# Reading mutations in a minibinder against a GlcG/HbpS family protein

A tyrosine on a β-strand stands out in this site, a largely aliphatic surface where strands meet an alanine-rich helix. The target is a GlcG/HbpS family heme-binding protein from Gammaproteobacteria, and the binder has 70 residues in three helices. All structures and binding outcomes here are computed predictions, not assay measurements.

Target sequence: MTKSIATASINRETAVALIDAALAAARAIGIPAAVAVVDATGNLRAFERTDDAPFLTVDVAIDKAWSSASFGFPTHVWNDYVTNDPKVAPLAYRPRMVAVGGGYPILEDGKLIGGIGISGGNYQQDQGKRPAAPPLL

Starting binder: SMTAKEKRYEAARKKVEKAVEKFKKKKEEGKLTDDNKIEAFEQLVALAAAYVEGGLDLEDFKKEFFEDLQ

This is the structural model for those sequences.
Amino acid sequence: MTKSIATASINRETAVALIDAALAAARAIGIPAAVAVVDATGNLRAFERTDDAPFLTVDVAIDKAWSSASFGFPTHVWNDYVTNDPKVAPLAYRPRMVAVGGGYPILEDGKLIGGIGISGGNYQQDQGKRPAAPPLL
Amino acid sequence: SMTAKEKRYEAARKKVEKAVEKFKKKKEEGKLTDDNKIEAFEQLVALAAAYVEGGLDLEDFKKEFFEDLQ
Repeated sequence: MTKSIATASINRETAVALIDAALAAARAIGIPAAVAVVDATGNLRAFERTDDAPFLTVDVAIDKAWSSASFGFPTHVWNDYVTNDPKVAPLAYRPRMVAVGGGYPILEDGKLIGGIGISGGNYQQDQGKRPAAPPLL
Repeated sequence: SMTAKEKRYEAARKKVEKAVEKFKKKKEEGKLTDDNKIEAFEQLVALAAAYVEGGLDLEDFKKEFFEDLQ
């Protein structure tokens, strides 16, 4: 009987292609964005950020990728779980366990190979020192 | 008949078509908000992830959908 299990992680080429697709979407829509891909062990594999995305989006995108890869389901599903079950809600306070939509597991043939996370919004209306609208995440 | 990969692609494609139509309609009406942009962005990224699961070409994904958003 073996003492280990095999795992597979997203390769560099696919992670970069996903990042490129997400950035093209952000450009076409006209939204600033940070986009992160983690591998099956939650380690950062690829990352890009548009020039106008505020720096808070960096860790948020990375943690969304991490959270969705860890749970194997999207972070908006995690948000629903946390919101509707008081026994689970305290887990949302754990570092990196992001309960905000924008994280998605990456699967190949039904097996988890990583996660992608996106964070962004139009922060140009928020001048940082006065609230005009909440930042979008 | 359709493979499991093709079924996952088709399901994801339908979601994106709805999101793109919603985005275009709001843009044409002058009602586009940051929330509408975030929703469209999230749906396009979810589709890109579904392309990986389905074993489909991400370059074809970009060509198919982003020419429609121009």

At the start, binder helix 2 lies between the target's helix and the strands bearing Y104, I106, I116 and I118, while binder helix 3 follows the target's helix from A17 to A28. Each step mutates the current lead, meaning the best design so far, and is judged against it.

## 1. L58→I

What does L58→I do in binder helix 3?

Predicted binding is about the same. Both isomers rest against target A17 and L18, suggesting that this patch accepts either branching pattern. Binder A40 loses its contact with target I29, and the starting design remains the current lead.

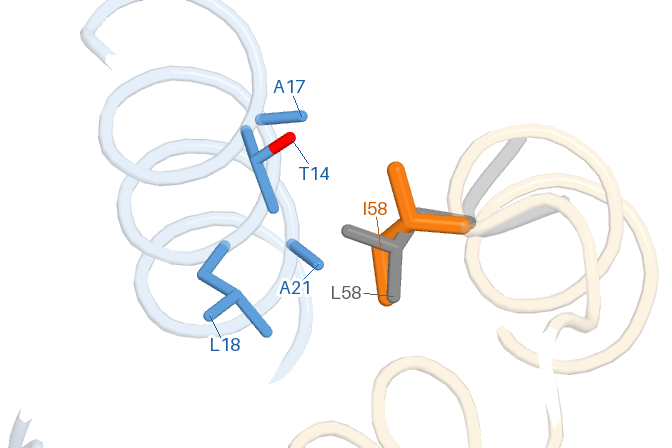
L58→I is shown beside target T14, A17, L18 and A21, with the old side chain gray, the new one orange and target residues blue. In every panel, a dashed line is a polar contact in that particular model; some don't hold up in repeat predictions, and the text doesn't count them.

## 2. R13→K/F66→Y

How does R13→K/F66→Y, in helices 1 and 3, fare?

The variant is expected to be a stronger binder and becomes the current lead. Position 13 has no lasting target contact either way. F66 lay against target A21, A24 and A25, whereas Y66 meets A24 and A28. Tyrosine keeps a ring to cover alanines and adds a polar tip, making it the likelier contributor, though neither mutation is tested alone.

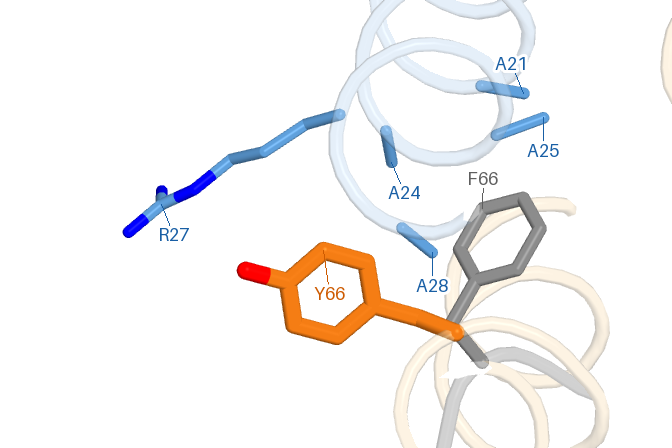
F66→Y is shown with target A21, A24, A25, R27 and A28.

## 3. V45→M/L58→Y

What follows from V45→M/L58→Y, in helices 2 and 3?

A much weaker binder is expected, so the pair is dropped. V45 had nestled among target A22, Y104, I116 and I118, and L58 against A17 and L18. The variant cannot be placed reliably on the target. Either larger side chain might crowd a close fit.

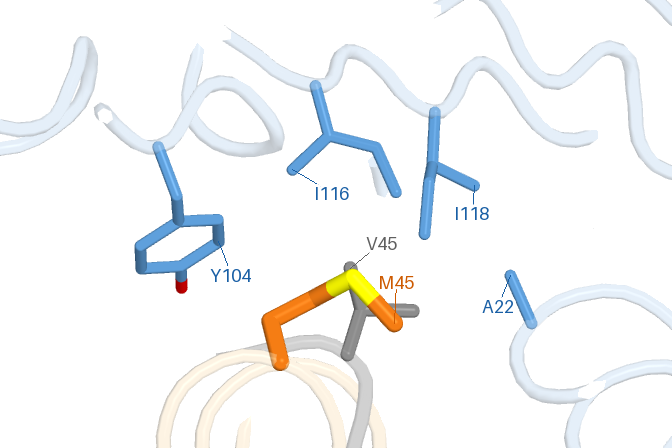
V45→M appears among target A22, Y104, I116 and I118.

## 4. I38→F/E53→L

How does helix 2 respond to I38→F/E53→L?

This design is expected to be a weaker binder and is not kept. Position 38 trades target L136 for a patch including I31, G102, I118 and G120, while position 53 moves from L107 to I106. The binder shifts, E42 rearranges its hydrogen bonds, and V45 leaves target Y104. That displacement may cost more than the new packing returns.

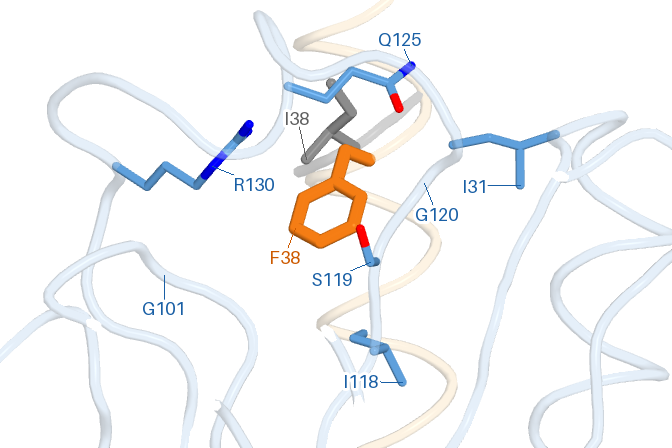
I38→F is drawn with target I31, I118, S119, G120 and Q125.

## 5. A40→L/E53→F

What happens when helix 2 carries A40→L/E53→F?

The prediction is a weaker binder, and the current lead stands. L40 presses on target I29, which alanine only brushed, but F53 scarcely reaches L107, where glutamate had rested. Binder E42 also loses its backbone hydrogen bond to target Y104, and V45 its packing there, so a looser hold on that strand is a plausible cause.

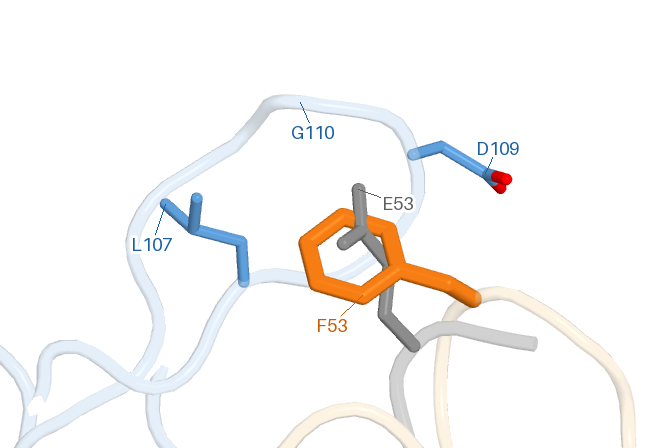
E53→F is shown near target L107, D109 and G110.

## 6. K62→L

What is the effect of K62→L in helix 3?

It is expected to give a much weaker binder and is rejected. K62 lay against target A21, and with leucine no dependable bound arrangement emerges. Leucine could supply similar nonpolar packing, so lysine's charge or flexible reach may be what matters.

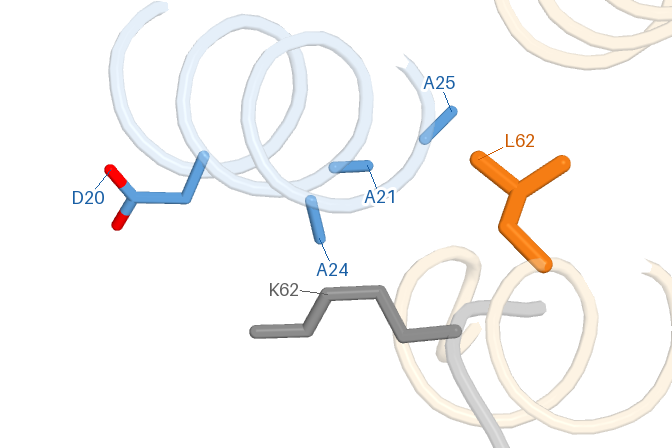
K62→L appears beside target D20, A21, A24 and A25.

## 7. F23→L/A48→M

Where does F23→L/A48→M, in helices 1 and 2, leave the design?

It is expected to be a far weaker binder, so neither mutation stays. Position 23 loses target I29. M48 reaches target A21 and A22, where alanine had only grazed L18 and A21, but the binder shifts and its L44, V45 and F61 lose contacts with the target's helix. Methionine may wedge the helices apart, and the missing ring may also count.

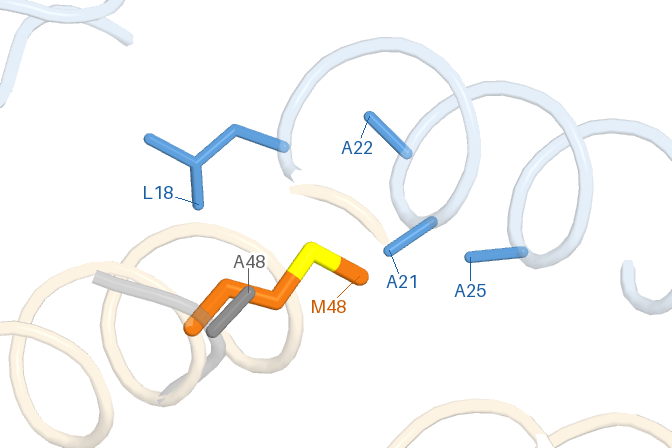
A48→M is drawn with target L18, A21, A22 and A25.

## 8. A49→N/L58→Y

What comes of A49→N/L58→Y, in helices 2 and 3?

A much weaker binder is predicted, and the pair is discarded. A49 had lightly touched target L18 and P105, with L58 covering A17 and L18, but the variant has no trustworthy placement. Burying a polar amide or adding a bulky ring near target L18 could each be responsible.

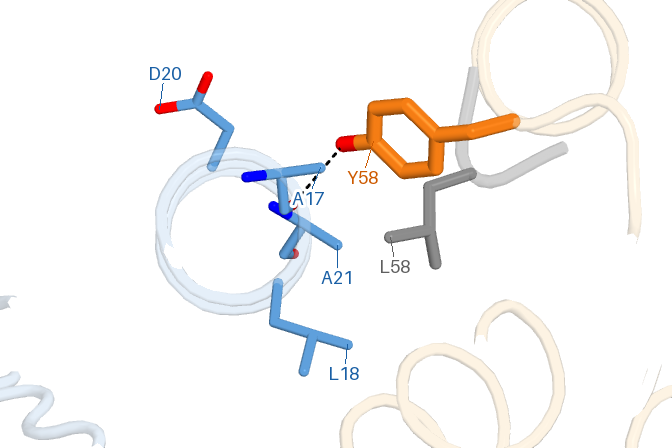
L58→Y is shown with target A17, L18, D20 and A21.

## 9. F41→N/E53→H

How does F41→N/E53→H in helix 2 compare with the current lead?

It is expected to be a far weaker binder and is set aside. F41 had filled a nonpolar hollow lined by target A22, A25, A26, I29, I31, A33 and I118, while E53 lay on L107. No convincing complex emerges. Small, polar asparagine probably suits that hollow poorly, although the histidine's share is unknown.

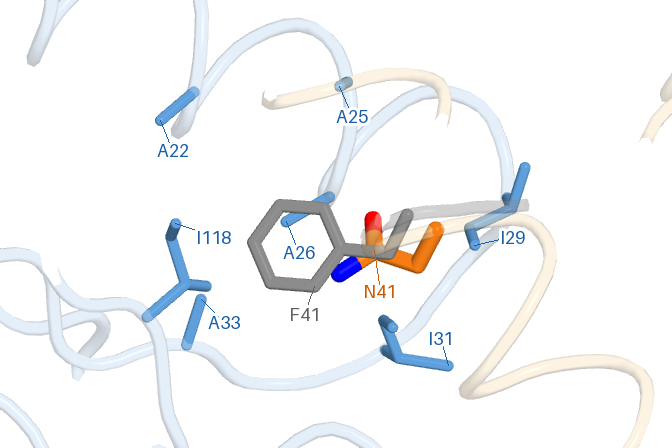
F41→N appears among target A22, A25, A26, I29, I31, A33 and I118.

## 10. I38→S/V45→N

What does I38→S/V45→N do in helix 2?

The result is expected to be a much weaker binder, leaving the current lead in place. I38 had touched target L136, and V45 sat among A22, Y104, I116 and I118. The variant's position is uncertain. An amide in valine's nonpolar seat would likely shed water without finding hydrogen-bond partners, and serine may add to the loss.

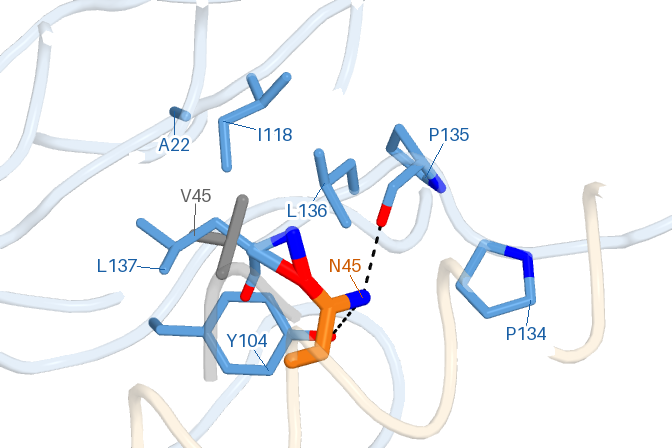
V45→N is drawn with target A22, Y104, I118 and L136.

## 11. I38→E/F41→L

What happens with I38→E/F41→L, about a turn apart in helix 2?

A far weaker binder is expected, and both mutations are dropped. Position 38 leaves target L136 and only skims target I31, K64 and G120. L41 stays in the hollow but no longer reaches A22 or A33, and binder E42 loses target I118. An underfilled pocket and a charge beside nonpolar surface are both plausible costs.

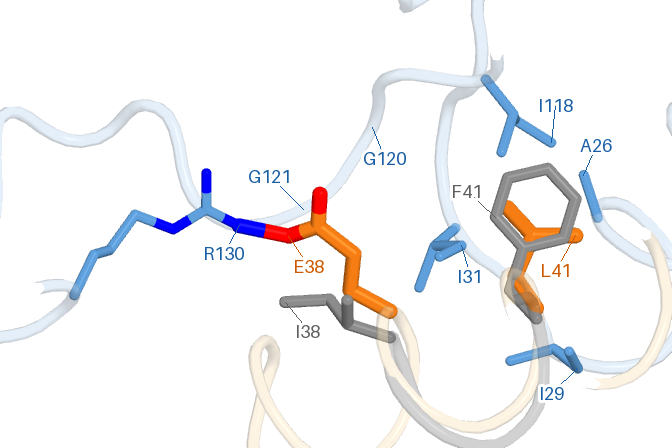
I38→E/F41→L is shown with target A26, I29, I31, I118 and G120.

## 12. K62→I

How does K62→I in helix 3 turn out?

This variant is expected to be a much weaker binder and is not retained. Isoleucine meets target A21 as lysine did, and binder E53 even gains a backbone hydrogen bond with target L107. The contacts do not explain the loss, but together with step 6 it suggests a role for lysine's charged tip.

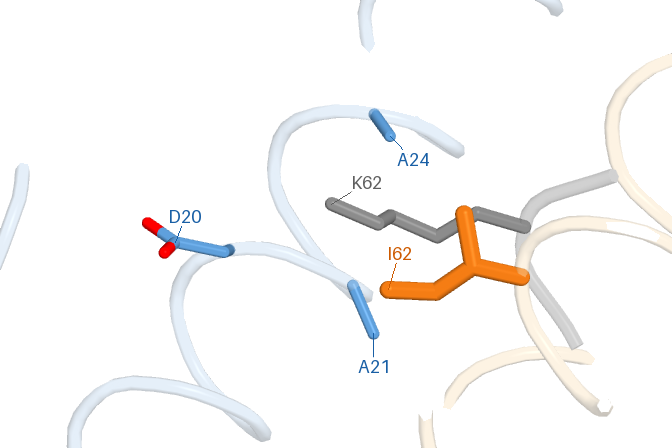
K62→I appears beside target D20, A21 and A24.

## 13. F41→L/A48→M

What results from combining F41→L/A48→M in helix 2?

The prediction is a weaker binder, so the current lead holds. L41 again falls short of target A22 and A33. M48 again settles on A21 and A22, while binder L44 loses target A25 and V45 loses A22. Methionine seems to displace existing packing, though its effect cannot be separated from leucine's.

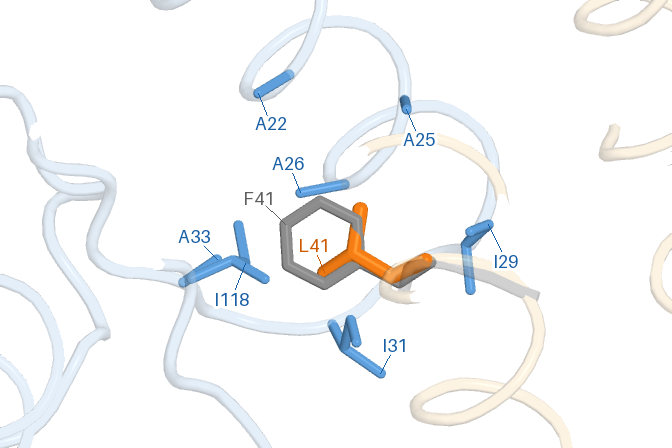
F41→L is drawn among target A22, A25, A26, I29, I31, A33 and I118.

## 14. E28→A/A49→V

How does E28→A/A49→V, in helices 1 and 2, fare?

A stronger binder is expected, and both mutations join the current lead. Binder position 28 has no persistent target contact before or after. V49 rests on target I106, where alanine merely brushed L18 and P105, and binder A40 and L44 regain target I29. Valine plausibly fills a small nonpolar gap, although an indirect effect of E28→A remains possible.

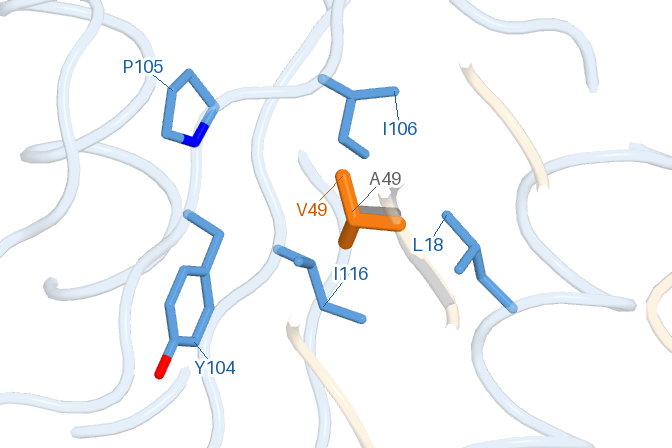
A49→V is shown with target L18, Y104, P105, I106 and I116.

## 15. V49→F

What does V49→F do at that same helix 2 position?

It is expected to make a much weaker binder, so valine stays. V49 sat against target I106, whereas the phenylalanine variant finds no reliable fit. The space probably holds a small branched side chain but not a ring.

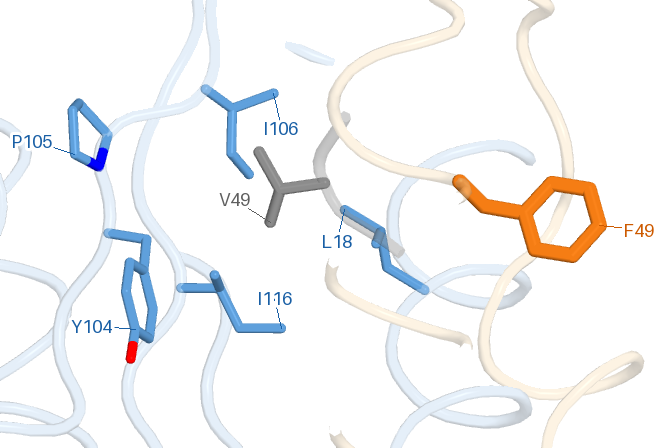
V49→F is laid onto the earlier design's pose, beside target L18, Y104, P105, I106 and I116.

## 16. K37→F/F41→T

What follows from K37→F/F41→T in helix 2?

The design is expected to be a far weaker binder and is rejected. K37 had lain across target I29 and I31 and hydrogen-bonded to the G30 backbone, while F41 filled the hollow. The variant cannot be positioned with confidence. Phenylalanine's side chain cannot donate that bond, and threonine would leave much of the hollow empty, so either could be at fault.

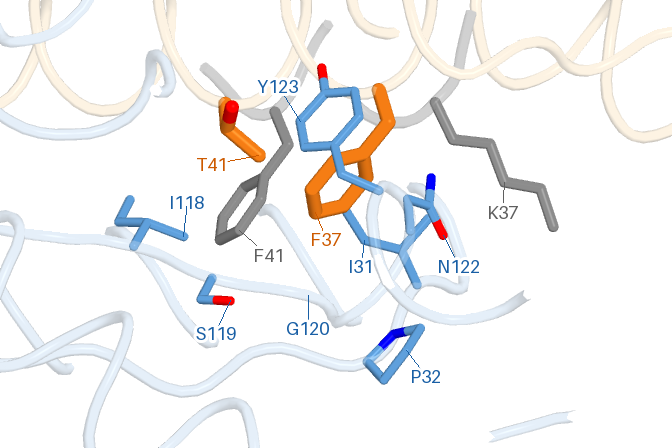
K37→F/F41→T appears with target I31, P32, I118, G120 and N122.

## 17. F61→L

What is the effect of F61→L in helix 3?

This mutation is expected to give a stronger binder and is carried forward. F61 touched target A21, while L61 makes no steady contact. Binder L58 and Y66 now reach A21, and Y66 hydrogen-bonds to its backbone. The smaller side chain may let helix 3 settle more snugly against the target.

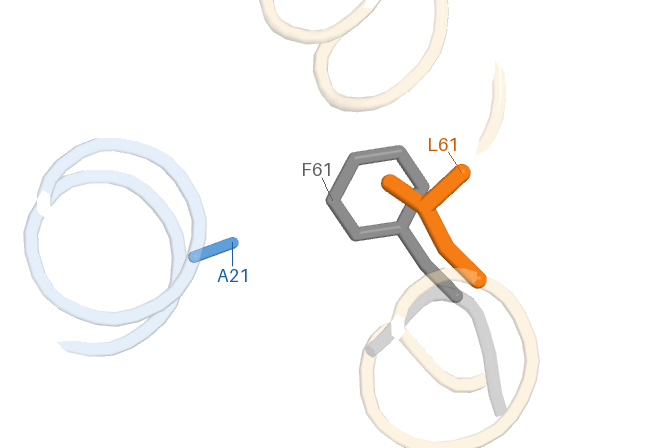
F61→L is shown with target A21.

## 18. L44→Y/Y66→I

Where does L44→Y/Y66→I, in helices 2 and 3, leave the design?

Expected binding is essentially unchanged, and the current lead is kept. Y44 retains leucine's contact with target A25 and adds packing and a backbone hydrogen bond at A21. I66 gives up those A21 interactions but keeps A24 and A25. One tyrosine seems to stand in for the other, with changes elsewhere, including binder K37's lost hydrogen bond, apparently balancing out.

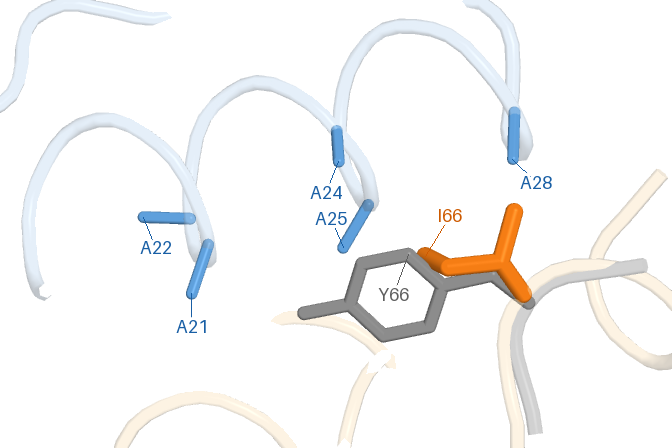
Y66→I is drawn with target A21, A22, A24, A25 and A28.

## The resulting design and what the target wants

The best design overall comes from step 17 and carries R13→K/E28→A/A49→V/F61→L/F66→Y. It is expected to be a much stronger binder than the starting design.

Final binder: SMTAKEKRYEAAKKKVEKAVEKFKKKKAEGKLTDDNKIEAFEQLVALAVAYVEGGLDLEDLKKEFYEDLQ

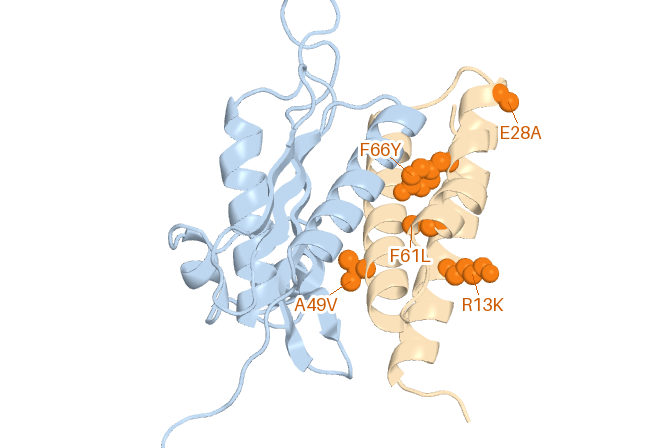
The whole final complex is shown with the target pale blue, the binder pale orange and side chains that differ from the start as orange spheres.

The predictions favor a closely sized nonpolar face on binder helix 2. That means phenylalanine at 41 for the hollow around target A22, A33 and I118, compact valine at 45 against Y104 and I116, and valine at 49 against I106. Beside them, binder K37 and E42 supply hydrogen bonds to target G30 and Y104, and E53 rests on L107.

On helix 3, they favor leucine or isoleucine at 58, leucine over phenylalanine at 61, and lysine at 62, which forms a salt bridge with target D20 in the final model. A tyrosine that reaches the backbone of target A21 also suits the site, from binder position 66 or, paired with I66, from 44.

The clearest things to avoid, from single mutations, are phenylalanine at 49 and leucine or isoleucine at 62. Predictions for paired mutations, where blame is less certain, also disfavor smaller or polar residues at 41, methionine or asparagine at 45, methionine at 48, asparagine at 49 and tyrosine at 58.